The target is a bacterial protein containing a pyridoxamine 5'-phosphate oxidase N-terminal domain. Its site spans strands, helices and loops, mixing aromatic side chains with basic and acidic patches.

Target sequence: MATSLTPEEVREFLRTQRTLILSTLKRDGAPVSHALWFTYLDDAVYFDTQMRSFKARNIQRDPRVCCLVEAGETYFELRGVMIQGRCVPVEDPEEMQRVEAAAAEKNARIGSGLEGLPGWFGDSRRGRRSRGDRALLKVPLEKVTSWNFGQAREHYAKREGER

The starting design is an 82-residue minibinder: MTVVSNKPLKSPIKKVIAKITKDGKSLNIYFYDEEGDERHVVISLEGVDEDDILPHIFVAIRAVAAANGVRSEGVELELRKE

A model of the two together, with the target as the first chain:
């Protein structure tokens, strides 16, 4: 039987995962999903994007989003967090600085994901931290659902007695 | 995602080469397992923001691993333009 992550396990999971699937609403109300990299801090997930991006335009029109973060390649490794909430811009410069620090700390711990990539790819991302054409957005953890199949392995192992 | 494959993967994925097409509208991704077997998929980049290309590659890696029943930890990724 699958169980949920505790609140602290949710926080640690979000600190260690890189990829978030963001669902936004198109003009006609239909959902679309975007894979993106994110940073967790202070009970919110954050991501940086171009103001002209599809996701940014959808969010400006309708801020309701669903975030899904998951991991695992086998059944007993499966875990995930789903966040339903509203995506809003970050306007406080001090909050931006704290998020940038959290992102840097995460990259130092688990890598940036850009290691070994060609220089031309890095050049195309040069304005990533610019606030002129880019925005930092956040989704506070308003409604959280989680699952942890790893605890199911321990549960089944105890019922079988010895392994 | 359109699978264009020579044969199924039977061992963990070790290397991935992703190539952005010249028109920038597609991504050709080649997967190599420990035994040298190759799998090829094509992903459309229409509607995909440039910032999101790498996250999409990682999603594709996990999807291919799952479809073949193999692992994808420690994958060496190489990104190129065609």
């Amino acid at each position: 039987m699958a169980t949920s992550l505790t609140p602290e396990e949710v926080r640690e999971f979000l600190r260690t995962q890189r990829t978030l699937i963001l669902s936004t609403l198109k003009r006609d109300g239909a959902p679309v999903s975007h894979a993106l990299w994110f940073t967790y801090l202070d009970d919110a997930v954050y991501f940086d994007t171009q103001m002209r991006s599809f996701k940014a335009r959808n969010i400006q029109r309708d801020p309701r989003v669903c975030c899904l973060v998951e991991a695992g390649e086998t059944y007993f490794e499966l875990r995930g967090v789903m966040i339903q909430g509203r995506c809003v811009p970050v306007e406080d410069p001090e909050e931006m600085q704290r998020v940038e620090a959290a992102a840097a700390e995460k990259n130092a711990r688990i890598g940036s994901g850009l290691e070994g990539l060609p220089g031309w790819f890095g050049d195309s991302r040069r304005g990533r931290r610019s606030r002129g054409d880019r925005a930092l957005l956040k989704v506070p953890l308003e409604k959280v659902t989680s699952w942890n199949f790893g605890q199911a392995r321990e549960h089944y192992a105890k019922r079988e007695g010895e392994r | 995602m359109t699978v264009v494959s020579n044969k199924p993967l039977k061992s963990p994925i070790k290397k991935v080469i992703a190539k952005i097409t010249k028109d920038g509208k597609s991504l050709n991704i080649y997967f190599y397992d420990e035994e040298g077997d190759e799998r090829h998929v094509v992903i459309s980049l229409e509607g995909v923001d440039e910032d999101d290309i790498l996250p999409h590659i990682f999603v594709a890696i996990r999807a291919v691993a799952a479809a073949n029943g193999v692992r994808s930890e420690g994958v060496e990724l190489e990104l190129r333009k065609e």

The binder's first helix lies across target A35, L36 and W37, between target K55 and R134 at one end and target E70 and E73 at the other. All structures and binding outcomes here are computer predictions, with nothing measured in an experiment. Each trial changes binder residues in the parent sequence, meaning the best design so far.

How does the variant with V59→T and K81→V stack up against the parent sequence? Helix residue V59 grazes target T19, I21 and A35, while strand residue K81 rests on target W120.

It is predicted to fall behind. Binder T59 makes only faint contact, and V81 still meets target W120. A lysine's long chain may cover that ring better, but the effects of the two changes cannot be separated.

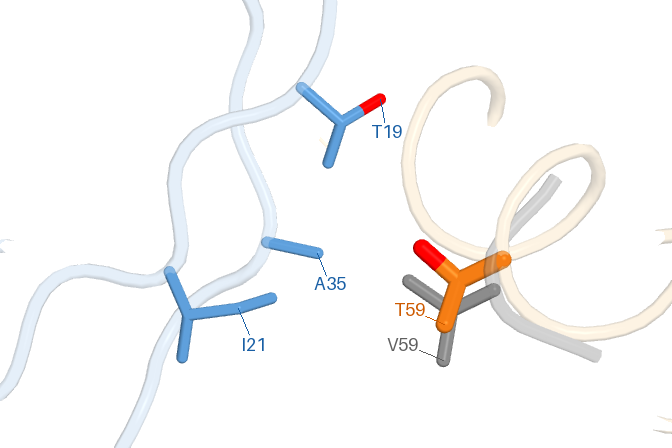
V59→T beside target T19, I21 and A35, with the old side chain gray, the new one orange and target residues blue. In every panel, a dashed line is a polar contact in that particular model; only those that persist from model to model count as bonds in the text.

Would P55→L with V70→N make binding worse or better? In the helix, P55 sits against target A35, L36 and W37; loop residue V70 only brushes target E73.

Far worse, by prediction. The binder cannot be placed reliably, so there are no new contacts to read. One possibility is that compact proline fits against the target strand where leucine cannot.

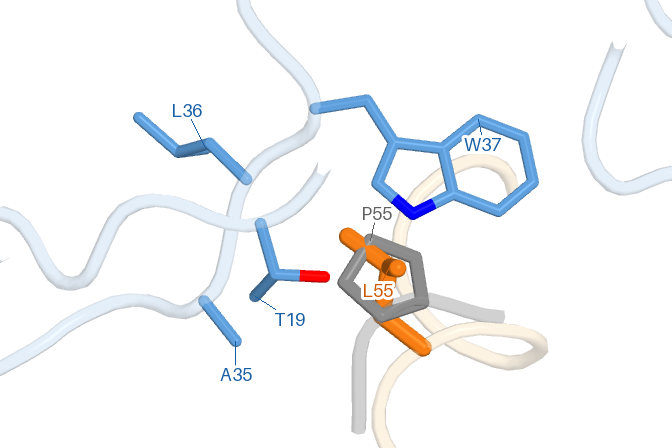
P55→L with target T19, A35, L36 and W37.

After L54→R and P55→Y, how well does the binder bind? These helix neighbors share target W37, with L54 also touching target L117 and F121, and P55 target A35 and L36.

It is expected to bind much less well, and no dependable arrangement of the complex emerges. A charge among hydrophobic side chains and a bulky ring in proline's place could each be responsible.

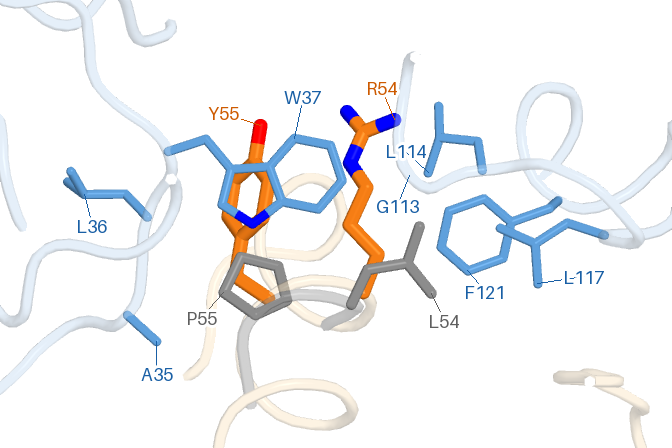
L54→R and P55→Y among target A35, L36, W37, L117 and F121.

How does the variant with G47→Y and D51→E compare with the parent sequence in affinity? Loop residue G47 scarcely reaches target F54. Helix residue D51 forms a salt bridge with target R134 and hydrogen-bonds through its backbone to target R125.

Its predicted affinity is higher, and both changes carry forward. Binder Y47 lies against target K26, V32 and F54. Binder E51 keeps the old links, adding a salt bridge to target K55 and hydrogen bonds to target T49 and the Q50 backbone. The ring's surface and the acid's longer reach may both contribute.

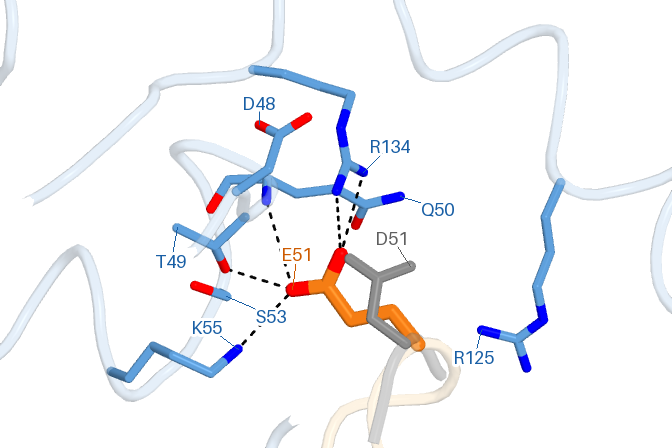
D51→E with target T49, Q50, K55, R125 and R134.

Where do D49→V and E50→D leave the binder relative to the parent sequence? Loop residue D49 touches target S53 and F54 and hydrogen-bonds to the latter's backbone; helix residue E50 pairs with target R128.

Behind it in predicted binding. Binder D50 keeps the salt bridge, but V49 retains only target S53, and binder E51 loses its bridge to target K55. Valine's side chain cannot accept a hydrogen bond, which may explain part of the drop.

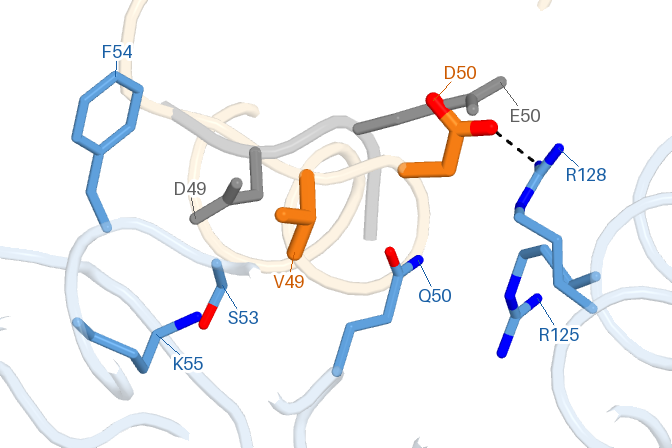
D49→V and E50→D near target S53, F54, K55 and R128.

Would D49→L and L54→I weaken binding or strengthen it? Binder D49 bonds to the backbone of target F54, and L54 nestles among target W37, L117 and F121.

The prediction is weaker binding. Binder I54 keeps the same partners, while L49 touches target Q50 and S53 without the hydrogen bond. Binder E51 also loses its bonds to target T49 and Q50, suggesting a disturbed polar network.

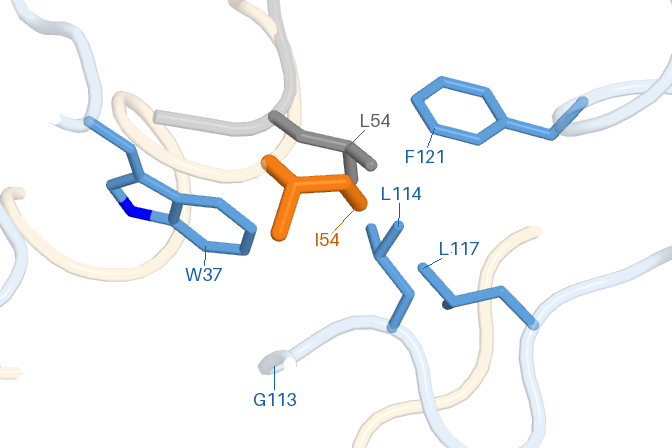
L54→I against target W37, L117 and F121.

With D49→N and V59→E, how well does the binder hold on? Binder D49 contacts target S53 and F54, while V59 lightly touches target T19, I21 and A35.

Less well than before, as modelled. Binder N49 preserves the aspartate's contacts, including the hydrogen bond. Binder E59 presses on target T19 and I21 but approaches target E70, and binder R62 loses its bond to the target G72 backbone. Repulsion between the two glutamates is a plausible cause.

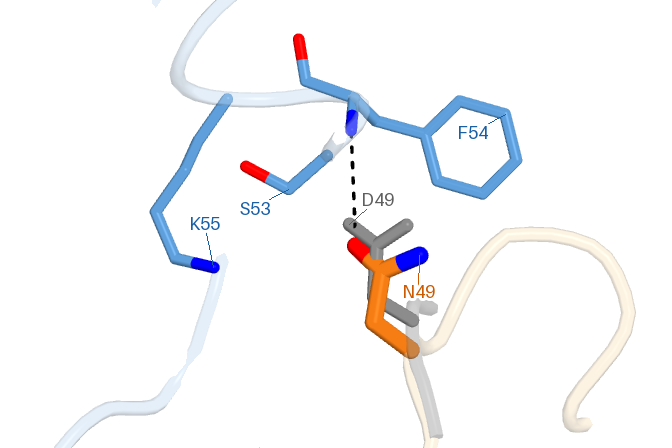
D49→N beside target S53, F54 and K55.

How does affinity with L54→V and A66→I compare with that of the parent sequence? Binder L54 contacts target W37, L117 and F121; A66, farther along the helix, has no consistent partner.

The variant is predicted to outperform the parent sequence, and both changes are kept. The smaller V54 holds the same partners, I66 reaches target E73, and binder E50 now leans on target W120 and S124. The helix may settle more snugly, though neither change can be credited alone.

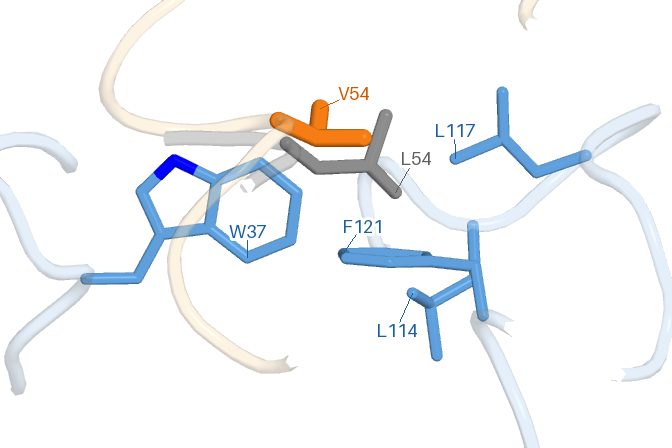
L54→V among target W37, L114, L117 and F121.

How does a variant with I20→T, E51→D and A65→I stack up? Strand residue I20 touches target W120, E51 links to target T49, Q50, K55, R125 and R134, and helix residue A65 meets target E73.

It is computed to lie far behind the parent sequence. Binder I65 still meets target E73, but T20 has no steady partner and D51 keeps only its bridge to target R134. The shorter acid and the lost hydrophobic contact may both be costly.

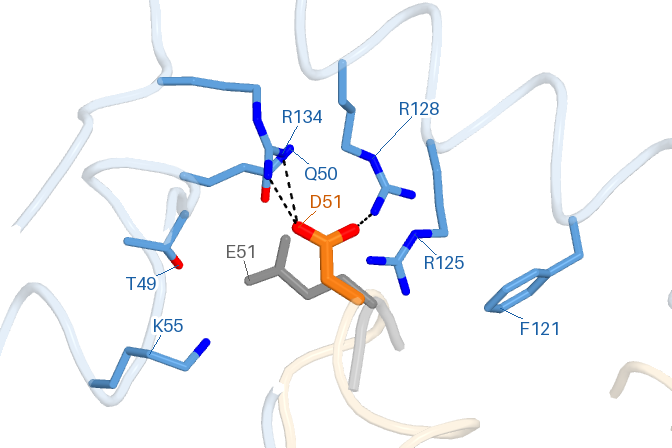
E51→D with target T49, Q50, K55, R125 and R134.

Would Y47→P and F58→L make this a worse binder or a better one? Binder Y47 covers target K26, V32 and F54, and helix residue F58 rests against target W37.

Worse, the prediction says. Binder L58 still reaches target W37, but P47 only skims target V32 and F54, and binder L77 loses contact with target L117. Giving up aromatic surface probably loosens the fit.

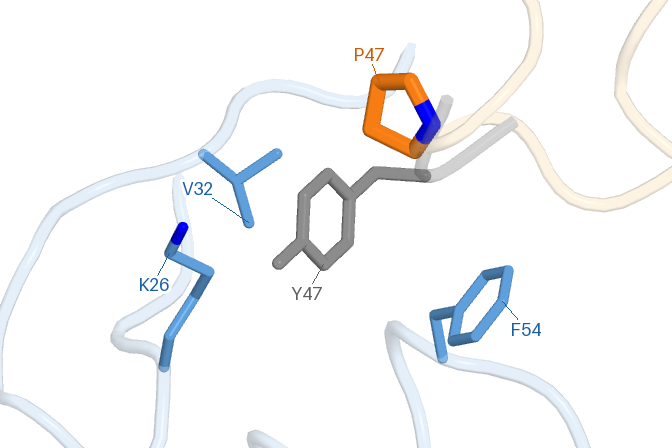
Y47→P beside target K26, V32 and F54.

After Y47→E and E51→D, how good is the binding? Binder Y47 lies on target K26, V32 and F54, while E51 makes polar links that include target T49, Q50, K55 and R134.

It is expected to be poorer. Binder E47 hardly reaches target F54, and D51 holds only target R134 and the Q50 backbone. This again suggests that the ring, the longer acid or both are valuable.

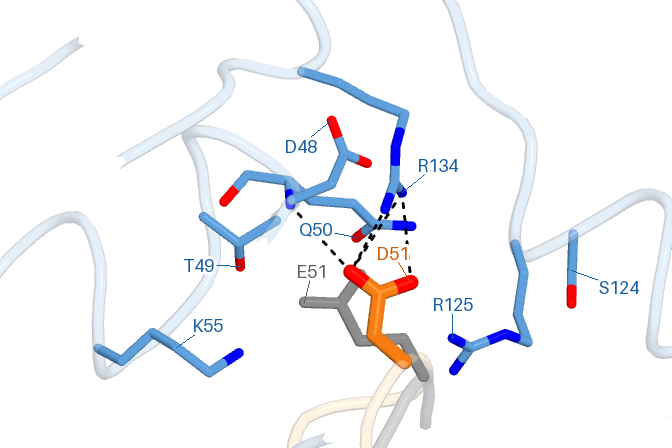
E51→D near target T49, Q50, K55, S124, R125 and R134.

How does the variant with D52→A, R71→Q and K81→I compare in affinity? Helix residue D52 pairs with target K55, loop residue R71 pairs with target E73 and E77, and K81 lies on target W120.

Its predicted affinity falls far short of the parent sequence's, and its placement is too uncertain to show contacts. Removing complementary charges at both ends of the site is a likely reason, though no single change is isolated.

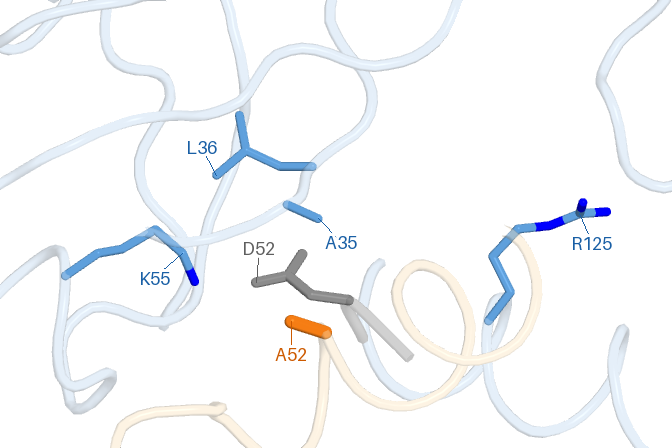
D52→A with target A35, L36, K55 and R125.

Where does a binder with V54→W and K81→S stand against the parent sequence? Binder V54 fits among target W37, L117 and F121, and K81 contacts target W120.

Behind it in modelled binding. Binder W54 meets target W37 and G113 but gives up L117 and F121, while S81 only brushes target P118 and W120. Tryptophan may be too large for its spot, and serine too short.

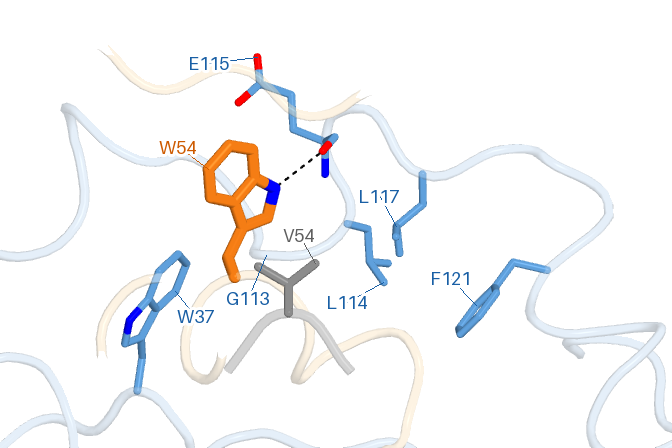
V54→W among target W37, G113, L117 and F121.

Would S11→G, H56→N and A63→D hurt binding or help it? Helix residue H56 touches target H34 and A35 and hydrogen-bonds to the latter's backbone. Neither S11, in a loop, nor A63, in the helix, has lasting contact with the target.

They are predicted to help, and all three carry forward. Binder N56 keeps the bond to target A35 but leaves H34, while G11 and D63 still lack steady partners. Binder D49 gains a salt bridge to target K55, but that also appears in losing variants, so the contacts do not explain the gain.

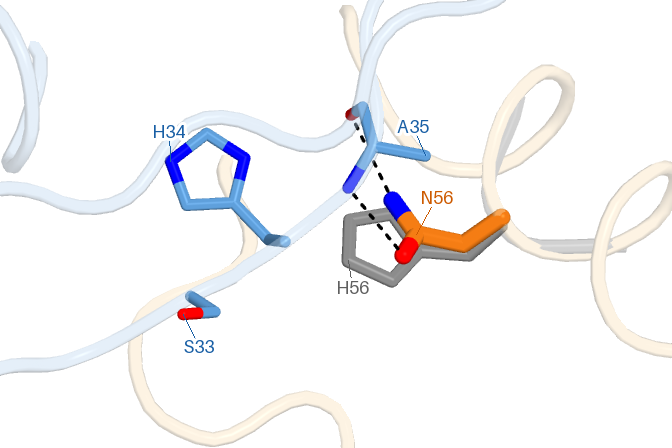
H56→N beside target S33, H34 and A35.

After P55→K and I66→A, how well does the binder bind? Binder P55 sits on target A35, L36 and W37, and I66 on target E73.

Much less well, by prediction. Binder K55 loses target A35 and brings its positive charge near target R125, while A66 scarcely reaches target E73. Repulsion may add to a poor fit: every replacement tried for the proline is larger and fares badly, although each comes with another change.

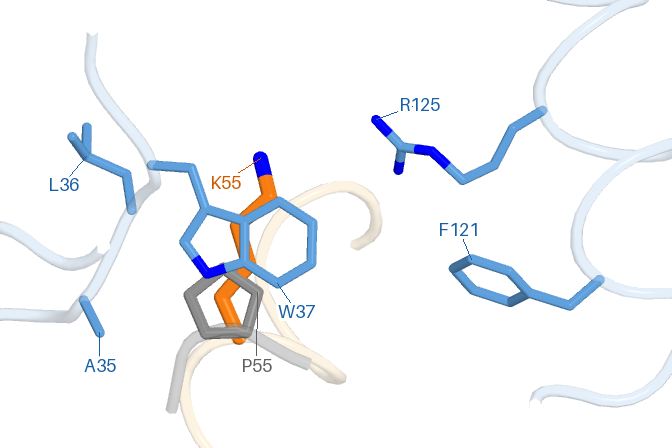
Binder P55→K with target A35, L36, W37 and R125.

The best design comes from trial 14 and carries S11→G, G47→Y, D51→E, L54→V, H56→N, A63→D and A66→I. It is predicted to bind far better than the start, with a confidently modelled interface.

Final sequence: MTVVSNKPLKGPIKKVIAKITKDGKSLNIYFYDEEGDERHVVISLEYVDEEDIVPNIFVAIRDVAIANGVRSEGVELELRKE

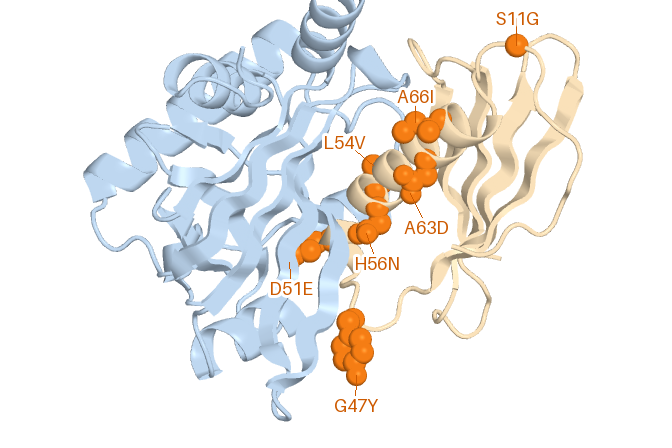
The final complex, with the target pale blue, the binder pale orange and side chains that differ from the start as orange spheres.

Because the changes come in groups, preferences at single positions are inferences. At the center, the predictions favor compact binder residues, V54 and P55, with aromatic F58 against target W37 and N56 bonding to the target A35 backbone. Toward the target's basic patch they favor acids: D49, D52 and a glutamate at 51 long enough to reach both target K55 and R134. At the acidic patch, binder R62 and R71 supply the opposite charge to target E70, E73 and E77.

Around the edges, the favored design has an aromatic ring at 47, isoleucine at 66, and binder I20, L77, L79 and K81 covering target L117, P118, W120 and F121. The predictions argue against bulky or positive side chains at binder positions 54 and 55, hydrophobic ones at 49, an acid at 59 near target E70, and removing the charges that pair across the interface.